The target was a DUF600 family protein from Bifidobacterium, possibly a single domain of it, and the binder was a nanobody of 124 residues.

Target sequence: MNDIEMVQGIFPIIAQRLPKNWQRMVFRASYGEDAYSMEYYVRKSNGVFIQCFEMPGVKEDNLLSDFVTMDKMIEGYRRSLDKKDLWWRMTLAVNADGTFKVDYDYDQIEEADDTWEARYLK

Starting nanobody: DVQLVESGGGLVHPGGSLRLSCAASGRTSSIIEMGWFRQAPGKDREFVAAIFRSGDYTYYADSVQGRFTISRDNDKNSVYLQMNSLKPEDTAVYYCAALGHFAVSRRAGNWDYWGRGTQVTVSS

Predicted complex (target, then binder):
Amino acid sequence: MNDIEMVQGIFPIIAQRLPKNWQRMVFRASYGEDAYSMEYYVRKSNGVFIQCFEMPGVKEDNLLSDFVTMDKMIEGYRRSLDKKDLWWRMTLAVNADGTFKVDYDYDQIEEADDTWEARYLK
Amino acid sequence: DVQLVESGGGLVHPGGSLRLSCAASGRTSSIIEMGWFRQAPGKDREFVAAIFRSGDYTYYADSVQGRFTISRDNDKNSVYLQMNSLKPEDTAVYYCAALGHFAVSRRAGNWDYWGRGTQVTVSS
Repeated sequence: MNDIEMVQGIFPIIAQRLPKNWQRMVFRASYGEDAYSMEYYVRKSNGVFIQCFEMPGVKEDNLLSDFVTMDKMIEGYRRSLDKKDLWWRMTLAVNADGTFKVDYDYDQIEEADDTWEARYLK
Repeated sequence: DVQLVESGGGLVHPGGSLRLSCAASGRTSSIIEMGWFRQAPGKDREFVAAIFRSGDYTYYADSVQGRFTISRDNDKNSVYLQMNSLKPEDTAVYYCAALGHFAVSRRAGNWDYWGRGTQVTVSS
């Protein structure tokens, strides 16, 4: 599996939950020893980002199931990488016009990273 | 802010049972996940069990799988740890912990909020 196939696997799972008229979605997955975490944020034309658990009409059980499923796809790609290519955080930004960007962080992330929001939630 | 208060610790014989409780207060609407860690003397904190706010998704340390059950009462902002078939190696201070985001993590350093702990002693 390559990273394009991984993105093509996880984005439809996210997209089914997005509110009508969404404009931008930013997803991050962080990996560490014996741990992983995921979240995404959604913006409409009003410029305000909503955290995925705060989306109207979304049930927590559905998001939890989604994240478990997405972890299998993301980890499947991540485990296929050589040591030099192993990343610890992935950020996927998708715009409603179909453009998207995937970024990787190759340093371990062990604490809250306040700079991520400033970089991505625009 | 979030405060966590544990209760229900005590002394119990091997093979016995004990039920721990953890009550959350403060900004509890931001809590997505709660769990339990434990620390024996001279050792690092180790993961025990965790549960998400829905209560449908739980995970456990291998050492307690099948013996411990985590559960949740969202109306009381509380989680519980039912500990059955207790062994001397279960002796530890048990800590409640909480997260404000989705994570599956057995690492203490990834958890945002902590209680003060309650002692569990399993001895003849």

The site joined a strand, Ala35 to Met38, and the adjacent loop residue Asp34 to a helical surface bearing Phe53, Glu60, Asp61, Leu64, Ser65, Phe67 and Val68. Initially, the nanobody's CDR3 ran along the strand while CDR1 and CDR2 faced the helices. Residues are numbered sequentially along each chain, without an antibody numbering scheme.

Every structure and effect reported here was computed, and none was measured. Each design was compared with the template, the best design up to that point.

## Design 1: position 32

Against the starting template, changing isoleucine 32 to histidine in CDR1 likely lost on binding. Ile32 had rested against the target's Phe53, whereas the variant could not be placed reliably. A polar imidazole may have been a poor substitute for an aliphatic group beside that ring.

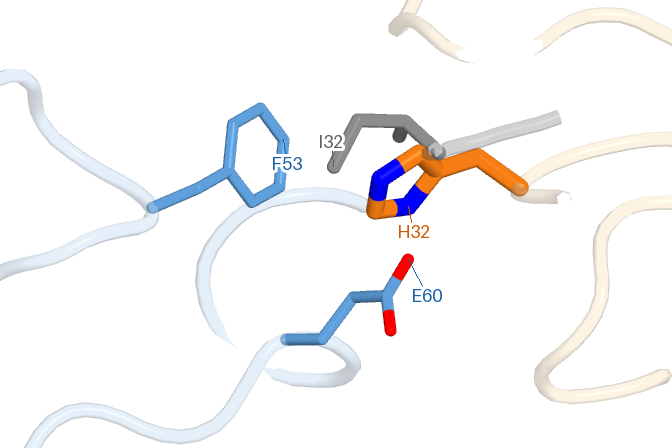
Isoleucine 32 to histidine, with the old side chain in gray, the new one in orange and the target's Phe53 and Glu60 in blue. Dashes in these pictures mark polar contacts in a single prediction; the text counts only contacts that most of the models share.

## Design 2: positions 54 and 56

Changing serine 54 to histidine and aspartate 56 to tyrosine, both in CDR2, was predicted to render the binder less potent. Ser54 had touched the target's Glu60 and hydrogen-bonded to its Asp61, while Asp56 had no lasting contact. Both replacements added bulk, but no dependable pose emerged, and their effects could not be separated.

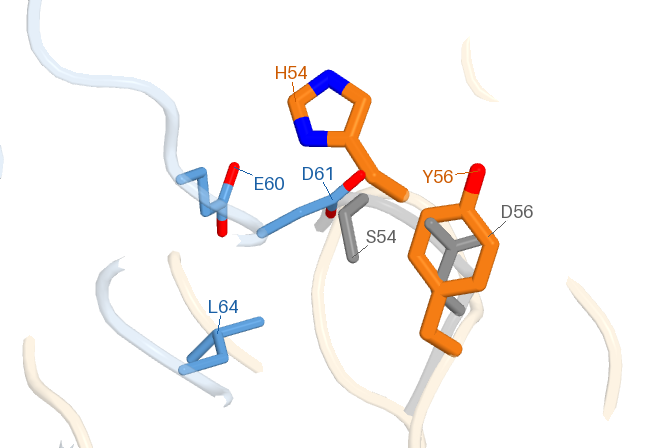
Serine 54 to histidine and aspartate 56 to tyrosine, near the target's Glu60, Asp61 and Leu64.

## Design 3: position 32

With isoleucine 32 changed to leucine, the modelled interface became stronger. Leu32 still lay against the target's Phe53, and the gain came despite the loss of a backbone hydrogen bond between the binder's Phe102 and the target's Met38. Leucine branches farther from the backbone than isoleucine and perhaps fitted the ring better. This design became the template.

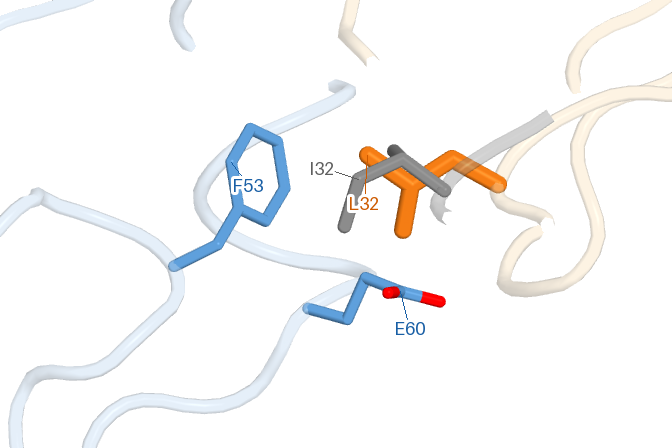
Isoleucine 32 to leucine, beside the target's Phe53 and Glu60.

## Design 4: position 103

The net result of changing alanine 103 to isoleucine in CDR3 was poorer predicted binding. Alanine's methyl group had sat against Ser37 on the target strand. The variant had no trustworthy placement, leaving the cause unclear, and the template was retained.

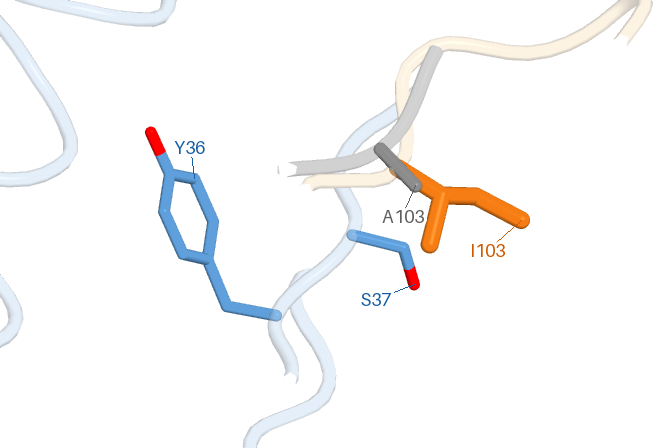
Alanine 103 to isoleucine, beside the target's Tyr36 and Ser37.

## Design 5: positions 102 and 106

Against the template, changing phenylalanine 102 to leucine and arginine 106 to asparagine likely lost heavily on binding. Phe102 had nestled among the target's Tyr36, Met38, Phe53, Leu64 and Phe67, and Arg106 had formed a backbone hydrogen bond with its Asp34. The variant's pose was uncertain. Leucine might have underfilled the hydrophobic pocket, although the loss of arginine's charge near an acidic loop could also have contributed.

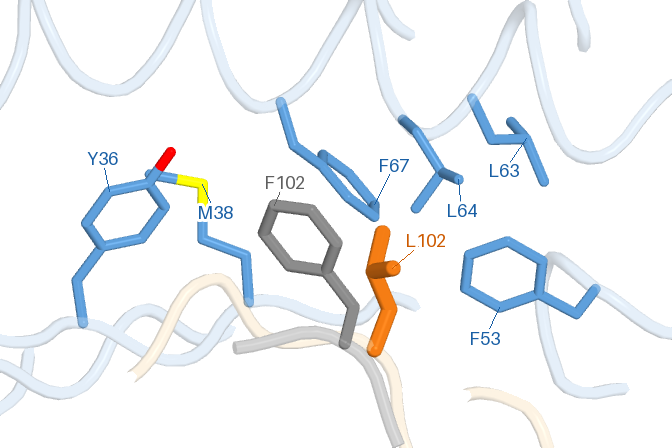
Phenylalanine 102 to leucine, among the target's Tyr36, Met38, Phe53, Leu63, Leu64 and Phe67.

## Design 6: positions 55 and 103

Changing glycine 55 to isoleucine in CDR2, together with alanine 103 to isoleucine, was predicted to make the binder far more potent. Gly55 had offered a backbone hydrogen bond to the target's Asp61; Ile55 instead laid a side chain against Asp61 and Leu64. Ile103 kept the contact with Ser37. The binder's Phe102 regained its hydrogen bond to Met38 and exchanged contact with Phe53 for Val68.

This design differed from design 4 only at position 55, which suggested that covering the helix's nonpolar surface made the difference. Whether Ile103 helped in this setting remained unknown. Both changes were carried forward.

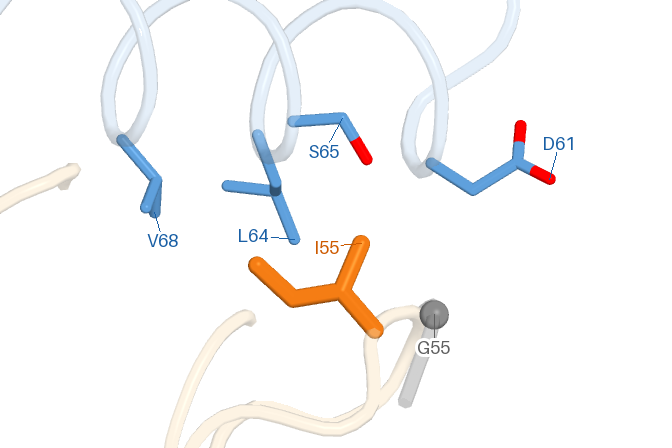
Glycine 55 to isoleucine, facing the target's Asp61, Leu64, Ser65 and Val68.

## Design 7: position 103

When isoleucine 103 was changed to leucine, the computed interface became weaker. Both residues touched the target's Ser37, but the neighbouring Phe102 now met Ser37 too and lost its hydrogen bond to Met38. Isoleucine's beta branch may have suited the extended backbone better, though design 3 had improved while losing the same bond. Ile103 stayed.

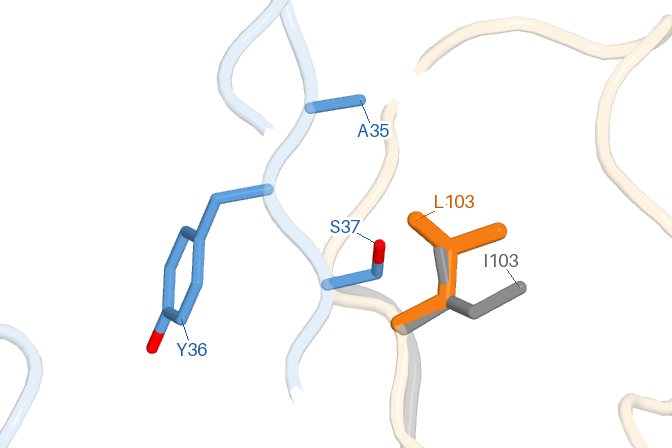
Isoleucine 103 to leucine, along the target's Ala35, Tyr36 and Ser37.

## Design 8: positions 31 and 54

For isoleucine 31 to leucine with serine 54 to valine, the outcome was much poorer predicted binding. Ile31 in CDR1 had grazed the target's Glu60, and Leu31 held no consistent contact. Val54 remained against Glu60 and Asp61 but lacked the hydroxyl with which the template's serine bonded to Glu60. The Phe102 bond to Met38 also disappeared. A nonpolar group between carboxylates was a plausible liability, but neither change was tested alone.

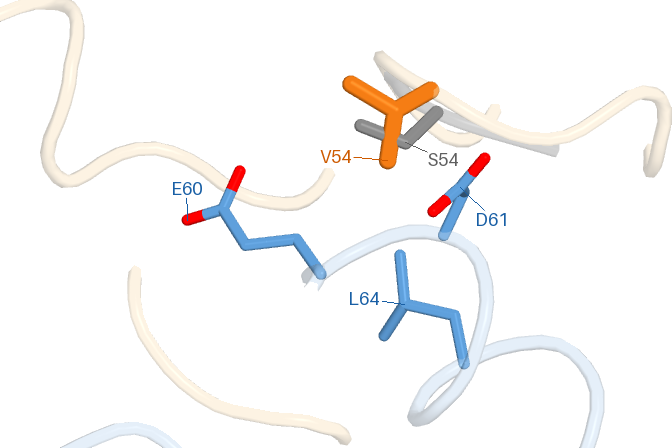
Serine 54 to valine, near the target's Glu60, Asp61 and Leu64.

## Design 9: position 101

Against the template, changing histidine 101 to arginine in CDR3 likely won on binding. Neither residue touched the target persistently, so the contacts did not explain the gain. Added positive charge may have complemented the acidic target at a distance. Arg101 joined the template.

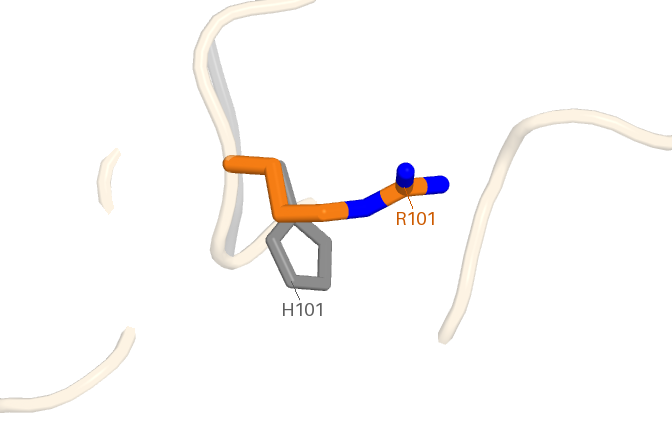
Histidine 101 to arginine, with no target residue close enough to be drawn.

## Design 10: position 32

Changing leucine 32 back to isoleucine was expected to leave the binder far less potent. Leu32 had spanned the target's Phe53 and Glu60, whereas Ile32 touched Phe53 and Leu64. As in design 3, the comparison between isomers pointed to shape, rather than hydrophobicity alone, and leucine was kept.

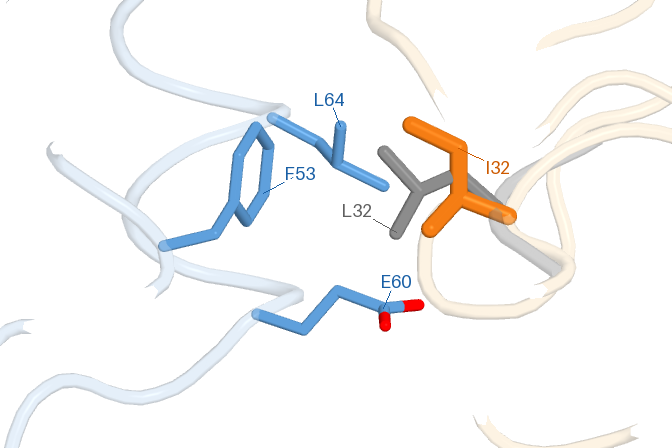
Leucine 32 to isoleucine, near the target's Phe53, Glu60 and Leu64.

## Design 11: positions 32 and 52

Under leucine 32 to isoleucine and phenylalanine 52 to leucine, the modelled interface became weaker. Ile32 here kept both Phe53 and Glu60, Leu52 in CDR2 preserved the contact with the target's Leu64, and the binder's Phe102 reached Phe53 again. The loss was smaller than with Ile32 alone, hinting that position 52 tolerated an aliphatic residue, but neither change was adopted.

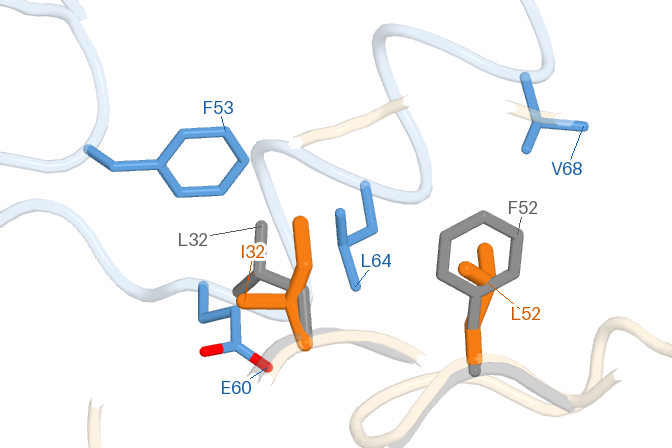
Leucine 32 to isoleucine and phenylalanine 52 to leucine, facing the target's Phe53, Glu60, Leu64 and Val68.

## Design 12: positions 32 and 33

Leucine 32 to isoleucine, paired with glutamate 33 to glycine, gave poorer predicted binding. Ile32 again exchanged the target's Glu60 for Leu64, while the binder's residue 33 had no stable contact in either form. Arg101 gained a salt bridge to the target's Glu111, and Arg107 lost contact with its Asp34. Removing a negative charge may have softened the cost of Ile32, but the template stood.

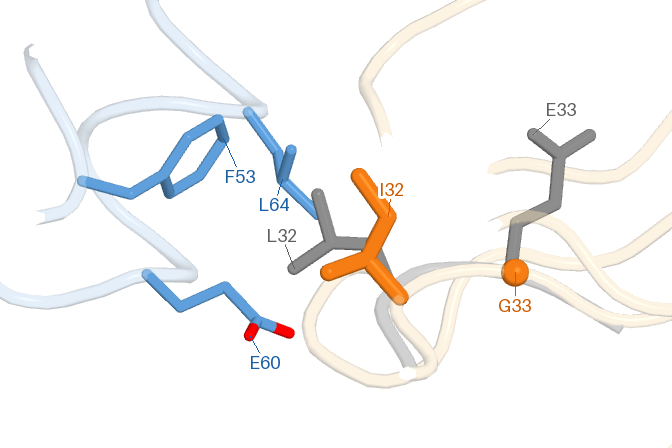
Leucine 32 to isoleucine and glutamate 33 to glycine, with the target's Phe53, Glu60 and Leu64.

## Design 13: positions 32 and 110

Against the template, leucine 32 to isoleucine with asparagine 110 to aspartate likely lost on binding by a wide margin. Ile32 retained the target's Phe53 and Glu60, residue 110 in CDR3 only brushed Ala35 before and after, and Phe102 gained Phe53. These contacts offered little explanation. Ile32 alone had also been very costly, so no separate penalty could be assigned to the aspartate.

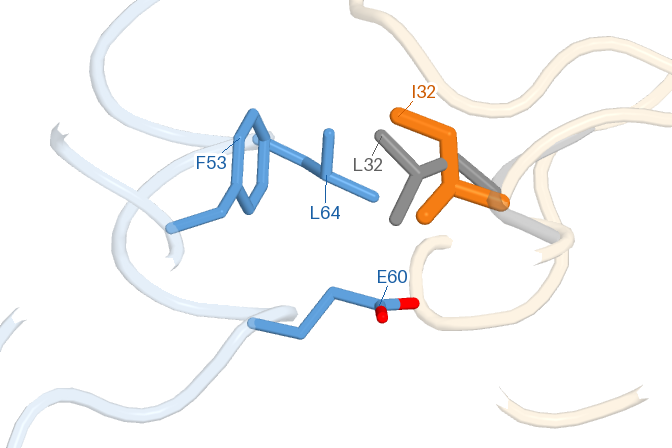
Leucine 32 to isoleucine, shown with the target's Phe53, Glu60 and Leu64.

## Design 14: position 54

Changing serine 54 to histidine on its own was predicted to render the binder much less potent. His54 kept the hydrogen bond to the target's Glu60 and still touched Glu60 and Asp61. However, the binder's Leu32 lost contact with Glu60, and its Arg53 lost a salt bridge to the same residue. The larger ring probably disturbed these neighbours, suggesting that a hydrogen bond alone was not enough. Ser54 was retained.

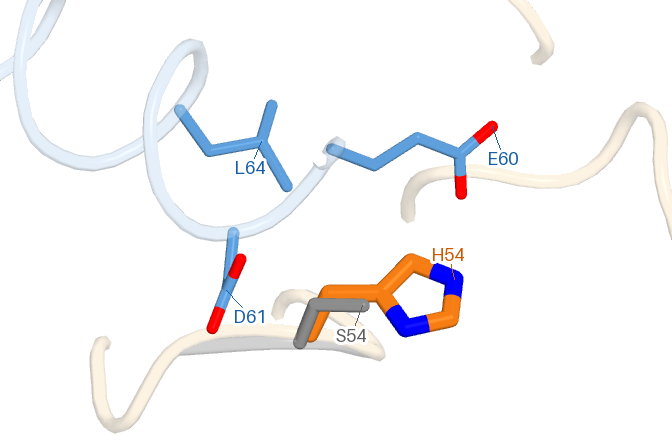
Serine 54 to histidine, beside the target's Glu60, Asp61 and Leu64.

## Design 15: positions 99 and 100

With leucine 99 changed to valine and glycine 100 to threonine, the computed interface became stronger. Neither position, at the start of CDR3, engaged the target steadily before or after, so the contacts left the gain unexplained. The beta-branched pair might have stiffened the loop's base, but their contributions were not separated. Both were carried forward.

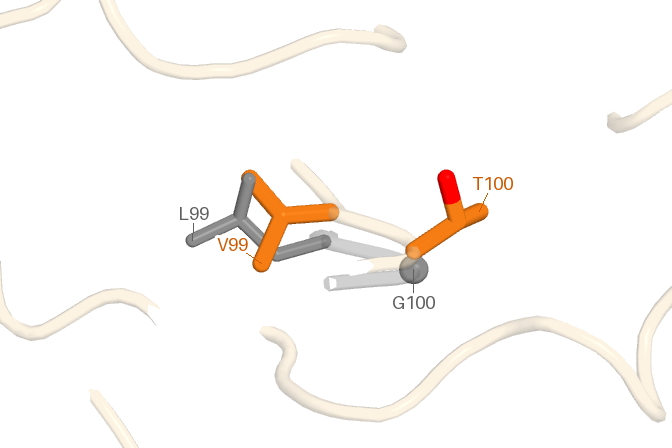
Leucine 99 to valine and glycine 100 to threonine, with no target residue near enough to be shown.

## The resulting nanobody and its site

Design 15 was the best overall, combining Leu32, Ile55, Val99, Thr100, Arg101 and Ile103. It was predicted to bind far better than the starting nanobody, with a confidently modelled interface.

Final sequence: DVQLVESGGGLVHPGGSLRLSCAASGRTSSILEMGWFRQAPGKDREFVAAIFRSIDYTYYADSVQGRFTISRDNDKNSVYLQMNSLKPEDTAVYYCAAVTRFIVSRRAGNWDYWGRGTQVTVSS

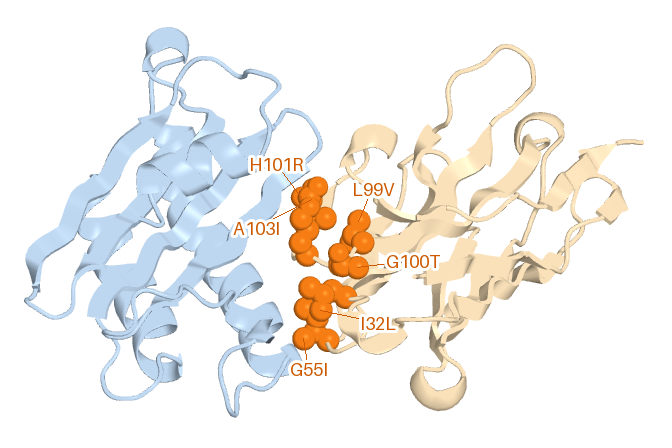
The final complex, with the target in pale blue, the binder in pale orange and the side chains that differ from the start as orange spheres.

Along the target strand, the predictions favored an extended CDR3, with Phe102, Val104 and Arg106 making backbone hydrogen bonds to Met38, Tyr36 and Asp34. The aromatic ring at 102 filled the pocket between strand and helices, and its only replacement, made alongside another change, fared badly. Isoleucine was preferred to leucine at 103, though it had not helped before Ile55 was present. Arg101 and the Val99 and Thr100 pair helped without steady contact.

On the helices, the predictions favored nonpolar cover: leucine at 32 against the target's Phe53, and isoleucine at 55 against Leu64, with the binder's Phe52 and Tyr57 resting on Leu64 and Val68. The target's acidic Glu60 and Asp61 were best served by a small, polar Ser54, beside an Arg53 that paired with Glu60. The choices to avoid were isoleucine or histidine at 32, histidine and possibly valine at 54, and leucine at 103.